# Designing a minibinder for the Yersinia pestis F1 operon regulator

A tyrosine at the end of a helix, its ring and backbone both within a binder's reach, marked this site on the AraC/XylS-type helix-turn-helix domain of the F1 operon positive regulatory protein from Yersinia pestis. All structures and binding effects described here were computed, not measured in a laboratory.

Target sequence: NSIIQYIEENLESKFINIDCLVLYSGFSRRYLQISFKEYVGMPIGTYIRVRRASRAAALLRLTRLTIIEISAKLFYDSQQTFTREFKKIFGYTPRQYRMI

Starting 93-residue minibinder: SMLEKMIKKGDKKLKKAKKKKGDNLEELKKIARHYLFTVIAFGEPFGIGLESPEEALKKLEKEATSRESAIKIAEKYRKKAREVLEKQKEAAQ

This is the structural model for those sequences.
Amino acid sequence: NSIIQYIEENLESKFINIDCLVLYSGFSRRYLQISFKEYVGMPIGTYIRVRRASRAAALLRLTRLTIIEISAKLFYDSQQTFTREFKKIFGYTPRQYRMI
Amino acid sequence: SMLEKMIKKGDKKLKKAKKKKGDNLEELKKIARHYLFTVIAFGEPFGIGLESPEEALKKLEKEATSRESAIKIAEKYRKKAREVLEKQKEAAQ
């Protein structure tokens, strides 16, 4: 699926949301949401948020980048948004996760 | 957790699909994809599911050619998804 590859290739290149995918694919928002969920088994917005957070978790384990640097690298609106989203998905703050 | 919810959802569908009589290959392939993408979405921090999604899908399509093989593939990715969950729990300790 070319949408999935686009997401993988661009997690660290730019902010990815449904609007980016509409532009990239030429499909309507509704069609993308329905077809992606049907094919993948997960809402497209959820997939993007989880993938971004999982990449952040990898960076936390493998690099010395600060929390602020990681949030900027992955195009979160702020460190606070990054922390909230990460905790929602993994159950820890990014700082807590790194200390494990 | 979101990962637990995704696994539970797949488990419910797989249990139901295994009980059906007749040919439900496409339904079983969809369930296998559900687990596969769960692994792809959550596995990177633990080194699980590192192959490209495109390569993983090609492998799934090549292998899931019968009801029996589709069940086997779904169970394979179910096991991997549970492995990711266990790794998350271990990291929490």

The binder's second helix supplied much of the starting interface. Its Arg33 met that tyrosine, target Tyr39, while its Phe37, Ala41 and Phe42 covered a hydrophobic patch. On either side, binder Lys30 formed a salt bridge with target Glu38, and binder Glu44 with target Arg51 and Arg55. Each candidate was compared with its parent, the best design up to that point.

## The second and fourth helices

For the candidate carrying R33W and A91L, predicted affinity fell. Binder Trp33 still lay against target Tyr39 but lacked arginine's hydrogen bond to its backbone. On the binder's fourth helix, Leu91 reached target Tyr97 and Ile100 and made a backbone hydrogen bond to Tyr92. Losses around Tyr39 may have outweighed those gains.

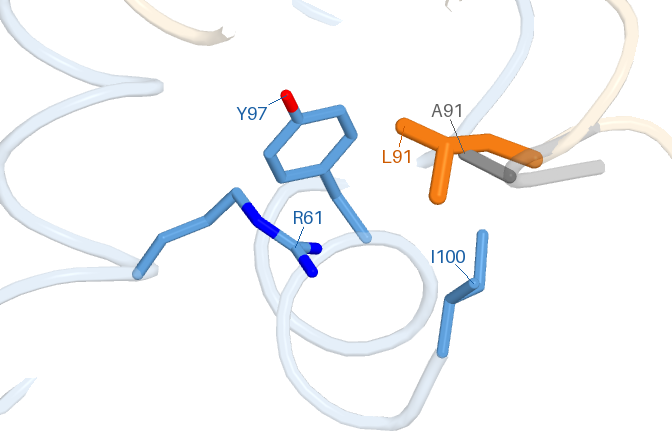
Binder mutation A91L near target Arg61, Tyr97 and Ile100, with the old side chain gray, the new one orange and target residues blue. Dashes in these pictures mark polar contacts in a single prediction; the text goes by what most predictions agree on, which may be fewer bonds.

Incorporating E54S and A91L left modelled affinity about the same, so the starting design remained the parent. Binder Leu91 repeated its contacts, while Ser54, on the third helix, only grazed the target. The comparison pointed toward R33W as the earlier liability, although Arg33's hydrogen bond disappeared here too.

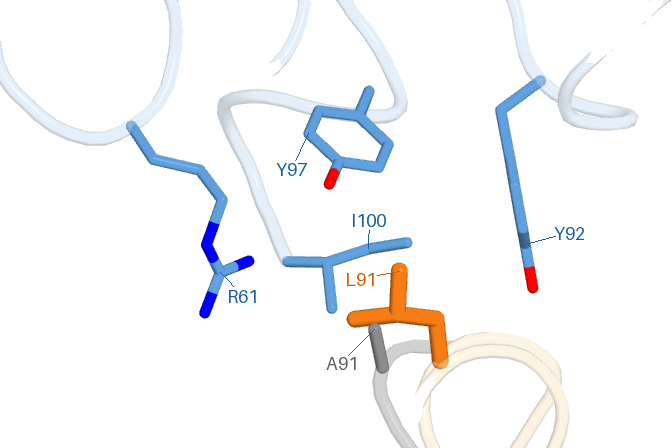
A91L beside target Arg61, Tyr92, Tyr97 and Ile100.

When H34Q and Q88R were introduced, predicted binding improved, and both were carried forward. The old side chains had hardly reached the target. Binder Gln34 now hydrogen-bonded to the backbone of target Glu38 and nestled against Val40 and Gly41. Binder Arg88 bonded to the backbone of target Lys88 and Ile89 and lay along Ile89 and Phe90. Flexible hydrogen-bond donors suit exposed carbonyls near helix ends, so either mutation could have helped.

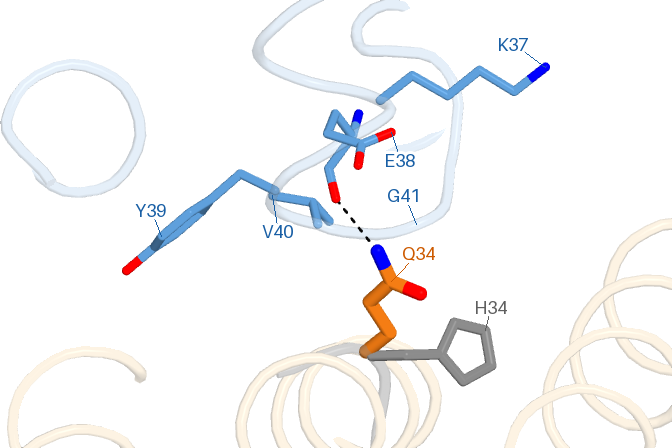
H34Q alongside target Lys37 through Gly41.

## The hydrophobic patch and its borders

The combination of K30N, P45F and A91F was predicted to be unfavorable for binding. Binder Asn30 replaced the salt bridge to target Glu38 with a hydrogen bond. In the binder's loop, Phe45 added contact with target Phe86, while binder Phe91 met target Tyr92 and Ile100. The extra aromatic surface perhaps failed to repay the lost charge pair and proline's rigidity.

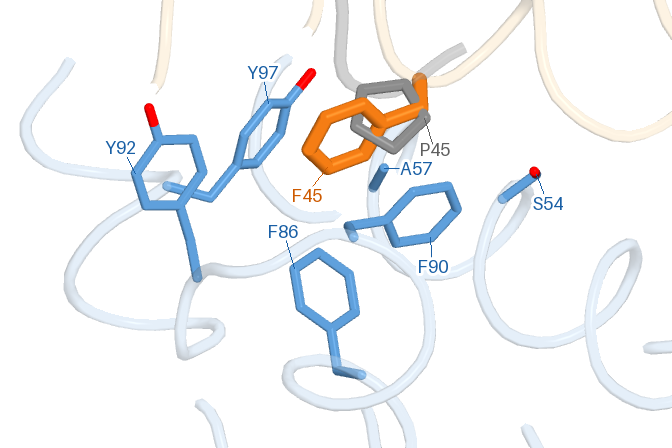
P45F among target Ala57, Phe86, Phe90 and Tyr97.

With A41M and A91I, the modelled complex was about as stable as before, and neither was kept. Binder Met41 touched the same target residues as alanine had: Met42, Tyr47 and Val50. Binder Ile91 traded target Gly91 and Tyr92 for Arg61 and Ile100. The added bulk brought no apparent net benefit.

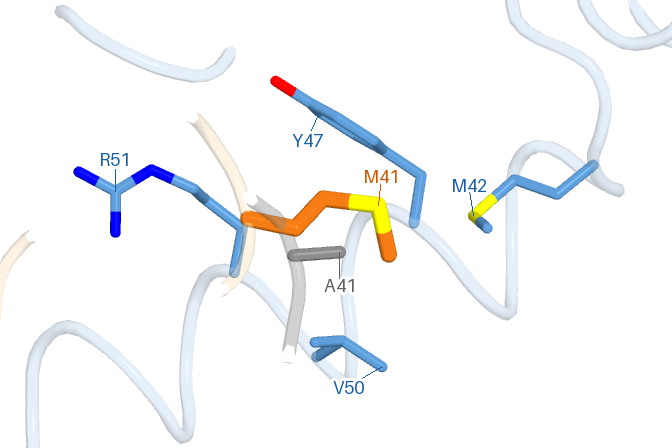
A41M facing target Met42, Tyr47, Val50 and Arg51.

For the R33V and A41D candidate, predicted affinity fell sharply. Binder Val33 could not supply the hydrogen bond to target Tyr39. Binder Asp41 gained a salt bridge with target Arg51, but its charge sat against Met42, Tyr47 and Val50. Stripping water from a carboxylate in such oily surroundings is costly, and probably contributed.

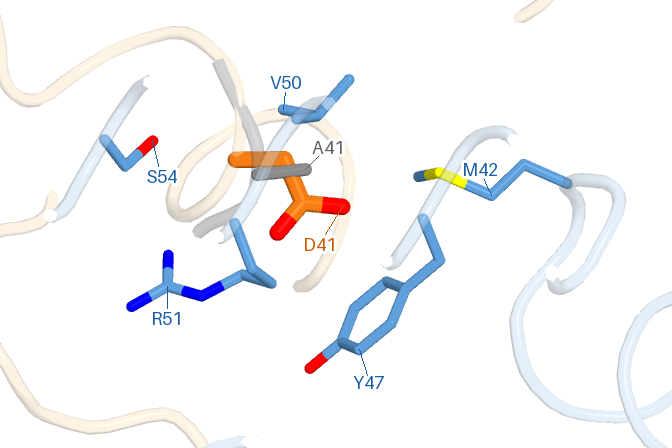
A41D with target Met42, Tyr47, Val50, Arg51 and Ser54.

Incorporating E44W and P45Y reduced computed affinity. Binder Trp44 added contact with target Ala58, and binder Tyr45 with target Tyr92, while binder Phe46 parted from target Phe90. Removing an acid near the target's arginines, or a proline that shaped the loop, may have cost more than the rings offered.

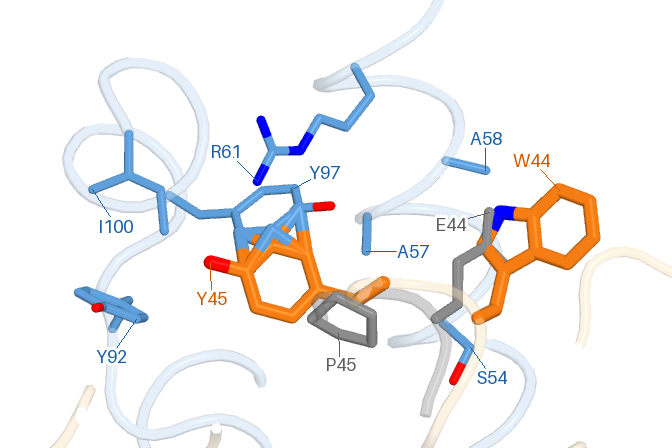
P45Y and E44W near target Ser54, Ala57, Ala58, Tyr92 and Tyr97.

When M6I, K30S and G47W entered the parent, predicted binding was essentially unchanged, and none was retained. On the binder's first helix, Ile6 lost touch with target Met42. Binder Ser30 gave up the salt bridge to target Glu38, and the binder loop's Trp47 found no lasting partner. The binder also shifted position, and new contacts, including a backbone hydrogen bond to target Arg51, may have compensated.

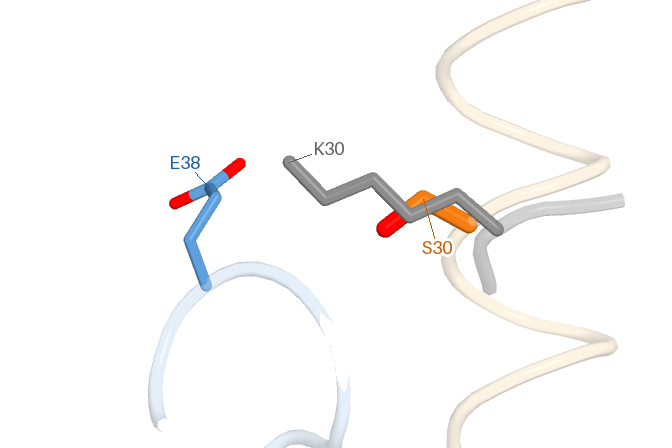
K30S opposite target Glu38.

## The flanks of the site

The pairing of Q34K and E54S was computed to be unfavorable for binding. Binder Lys34 preserved glutamine's hydrogen bond to target Glu38 but no longer touched Val40. Binder Lys30 also lost its salt bridge, possibly because a second positive charge now sat one helical turn away. Binder Ser54 remained peripheral, making Q34K the likelier cause.

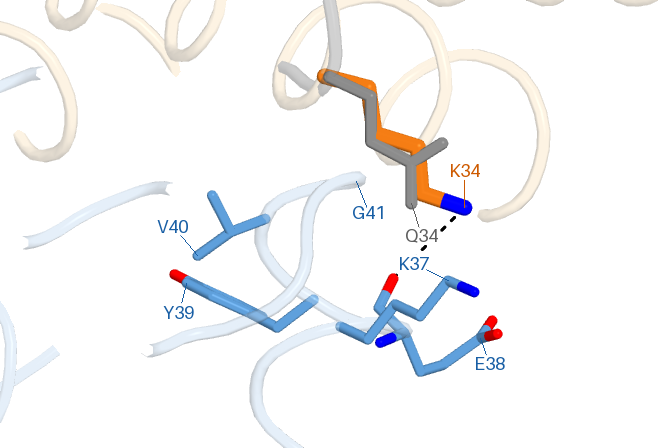
Q34K beside target Glu38, Val40 and Gly41.

Once the binder acquired M2I, R82K and A91L, the complex was predicted to be more stable, and this became the parent. Binder Ile2 settled against target Thr46, which methionine had only brushed, and binder Leu91 exchanged target Gly91 and Tyr92 for Tyr97. Binder Lys82 made no persistent contact, while Glu44 regained a salt bridge with target Arg55 that the parent had lacked. Better hydrophobic fit was plausible, but no single mutation could be credited.

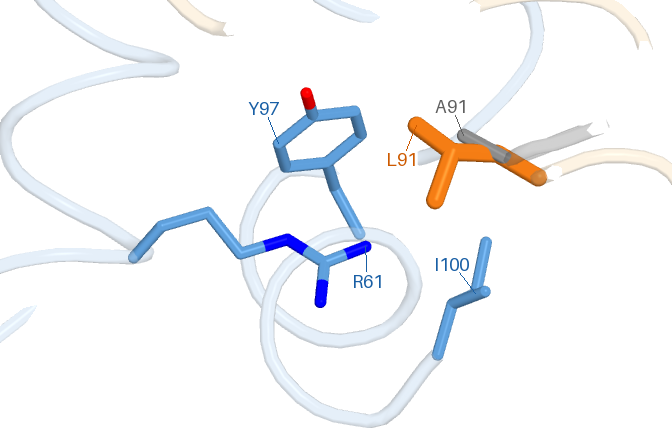
A91L near target Arg61, Tyr97 and Ile100, with the old binder laid onto the new pose.

For the L57M and L91M candidate, predicted affinity rose, and both mutations were kept. Binder Met57, like the leucine before it, merely skimmed target Tyr39. Binder Met91 held on to target Tyr97 and added Ile100, suggesting that a flexible, unbranched chain fitted this edge well, though its effect was not isolated.

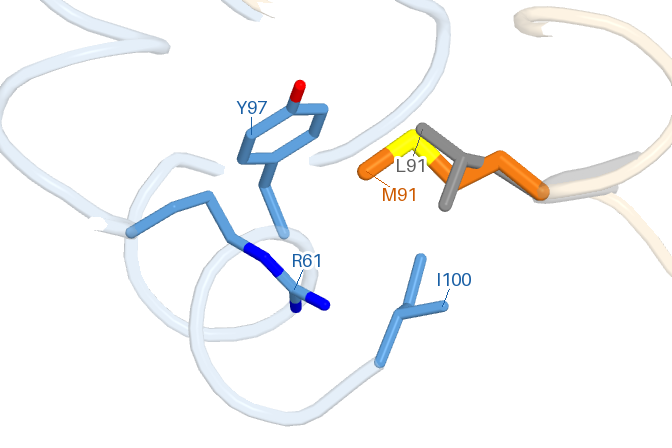
L91M against target Arg61, Tyr97 and Ile100.

## Along the second helix

Incorporating E44G and V84I greatly reduced modelled affinity. Binder Gly44 surrendered the salt bridges to target Arg51 and Arg55 and the contact with Ala58, whereas binder position 84 stayed off the interface. Lost charge pairing, together with glycine's tendency to loosen helices, was the likeliest explanation.

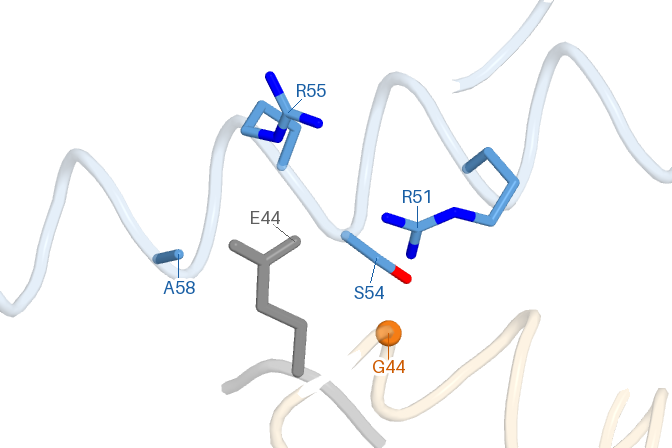
E44G across from target Arg51, Ser54, Arg55 and Ala58.

When Q34K and M57I were introduced, predicted binding weakened. Binder Ile57 scarcely met target Tyr39, much like methionine. Binder Lys34 again lost target Val40, and binder Lys30 no longer rested against target Glu38. Seeing this with two different companion mutations strengthened the case for glutamine.

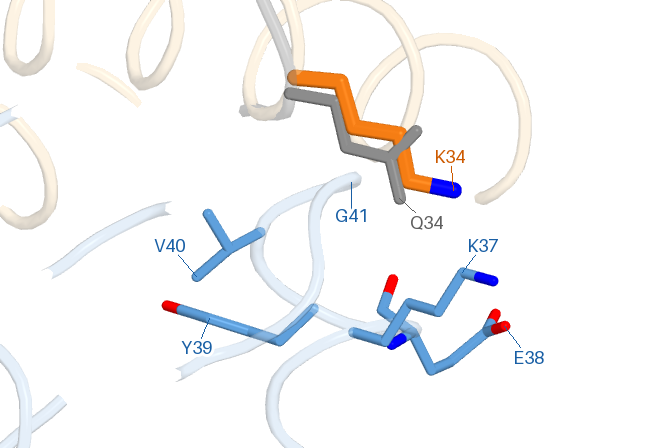
Q34K next to target Lys37 through Gly41.

Together, F37W and S52H were predicted to be strongly unfavorable for binding. Binder Trp37 kept phenylalanine's target partners, Ile4, Tyr39 and Val40, while His52, in a binder loop, moved against target Gln5. Binder Arg33 lost its hydrogen bond to target Tyr39. The larger ring may have strained the fit, but the contacts did not explain so steep a drop.

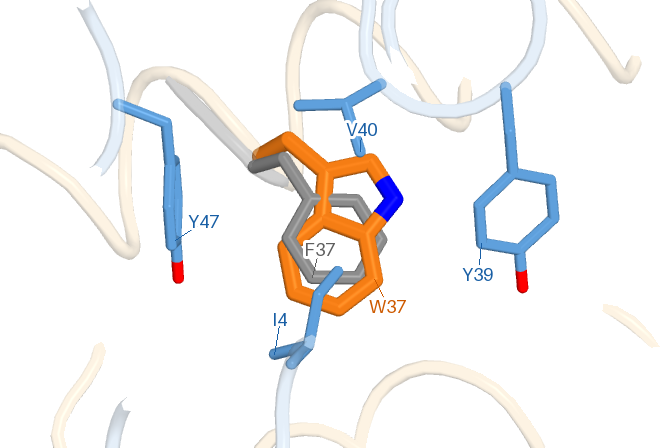
F37W among target Ile4, Tyr39, Val40 and Tyr47.

## The whole interface

The best design carried M2I, H34Q, L57M, R82K, Q88R and A91M. It was predicted to bind far better than the start, with a confidently modelled interface.

Final sequence: SILEKMIKKGDKKLKKAKKKKGDNLEELKKIARQYLFTVIAFGEPFGIGLESPEEAMKKLEKEATSRESAIKIAEKYRKKAKEVLEKRKEMAQ

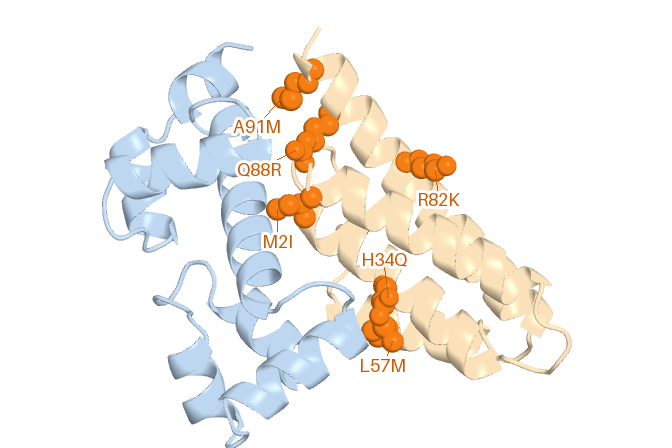
The final complex, with the target pale blue, the binder pale orange and side chains that differ from the start as orange spheres.

The predictions favored a hydrophobic binder center, with Phe37 against target Ile4, Tyr39 and Val40, a nonpolar residue 41 against target Tyr47, and Phe42 against target Val50. Complementary charges framed it: binder Glu44 for target Arg51 and Arg55 and, less decisively, binder Lys30 for target Glu38. The preferred designs also offered Arg33, Gln34 and Arg88 as donors to the target's backbone, kept Pro45, and extended a flexible hydrophobic residue 91 toward target Tyr97 and Ile100.

Because mutations always came in groups, the warnings remained inferences. On the binder, the predictions favored avoiding an acid at 41, lysine at 34, hydrophobic replacements at 33, tryptophan at 37, aromatic rings at 45, and loss of the glutamate at 44.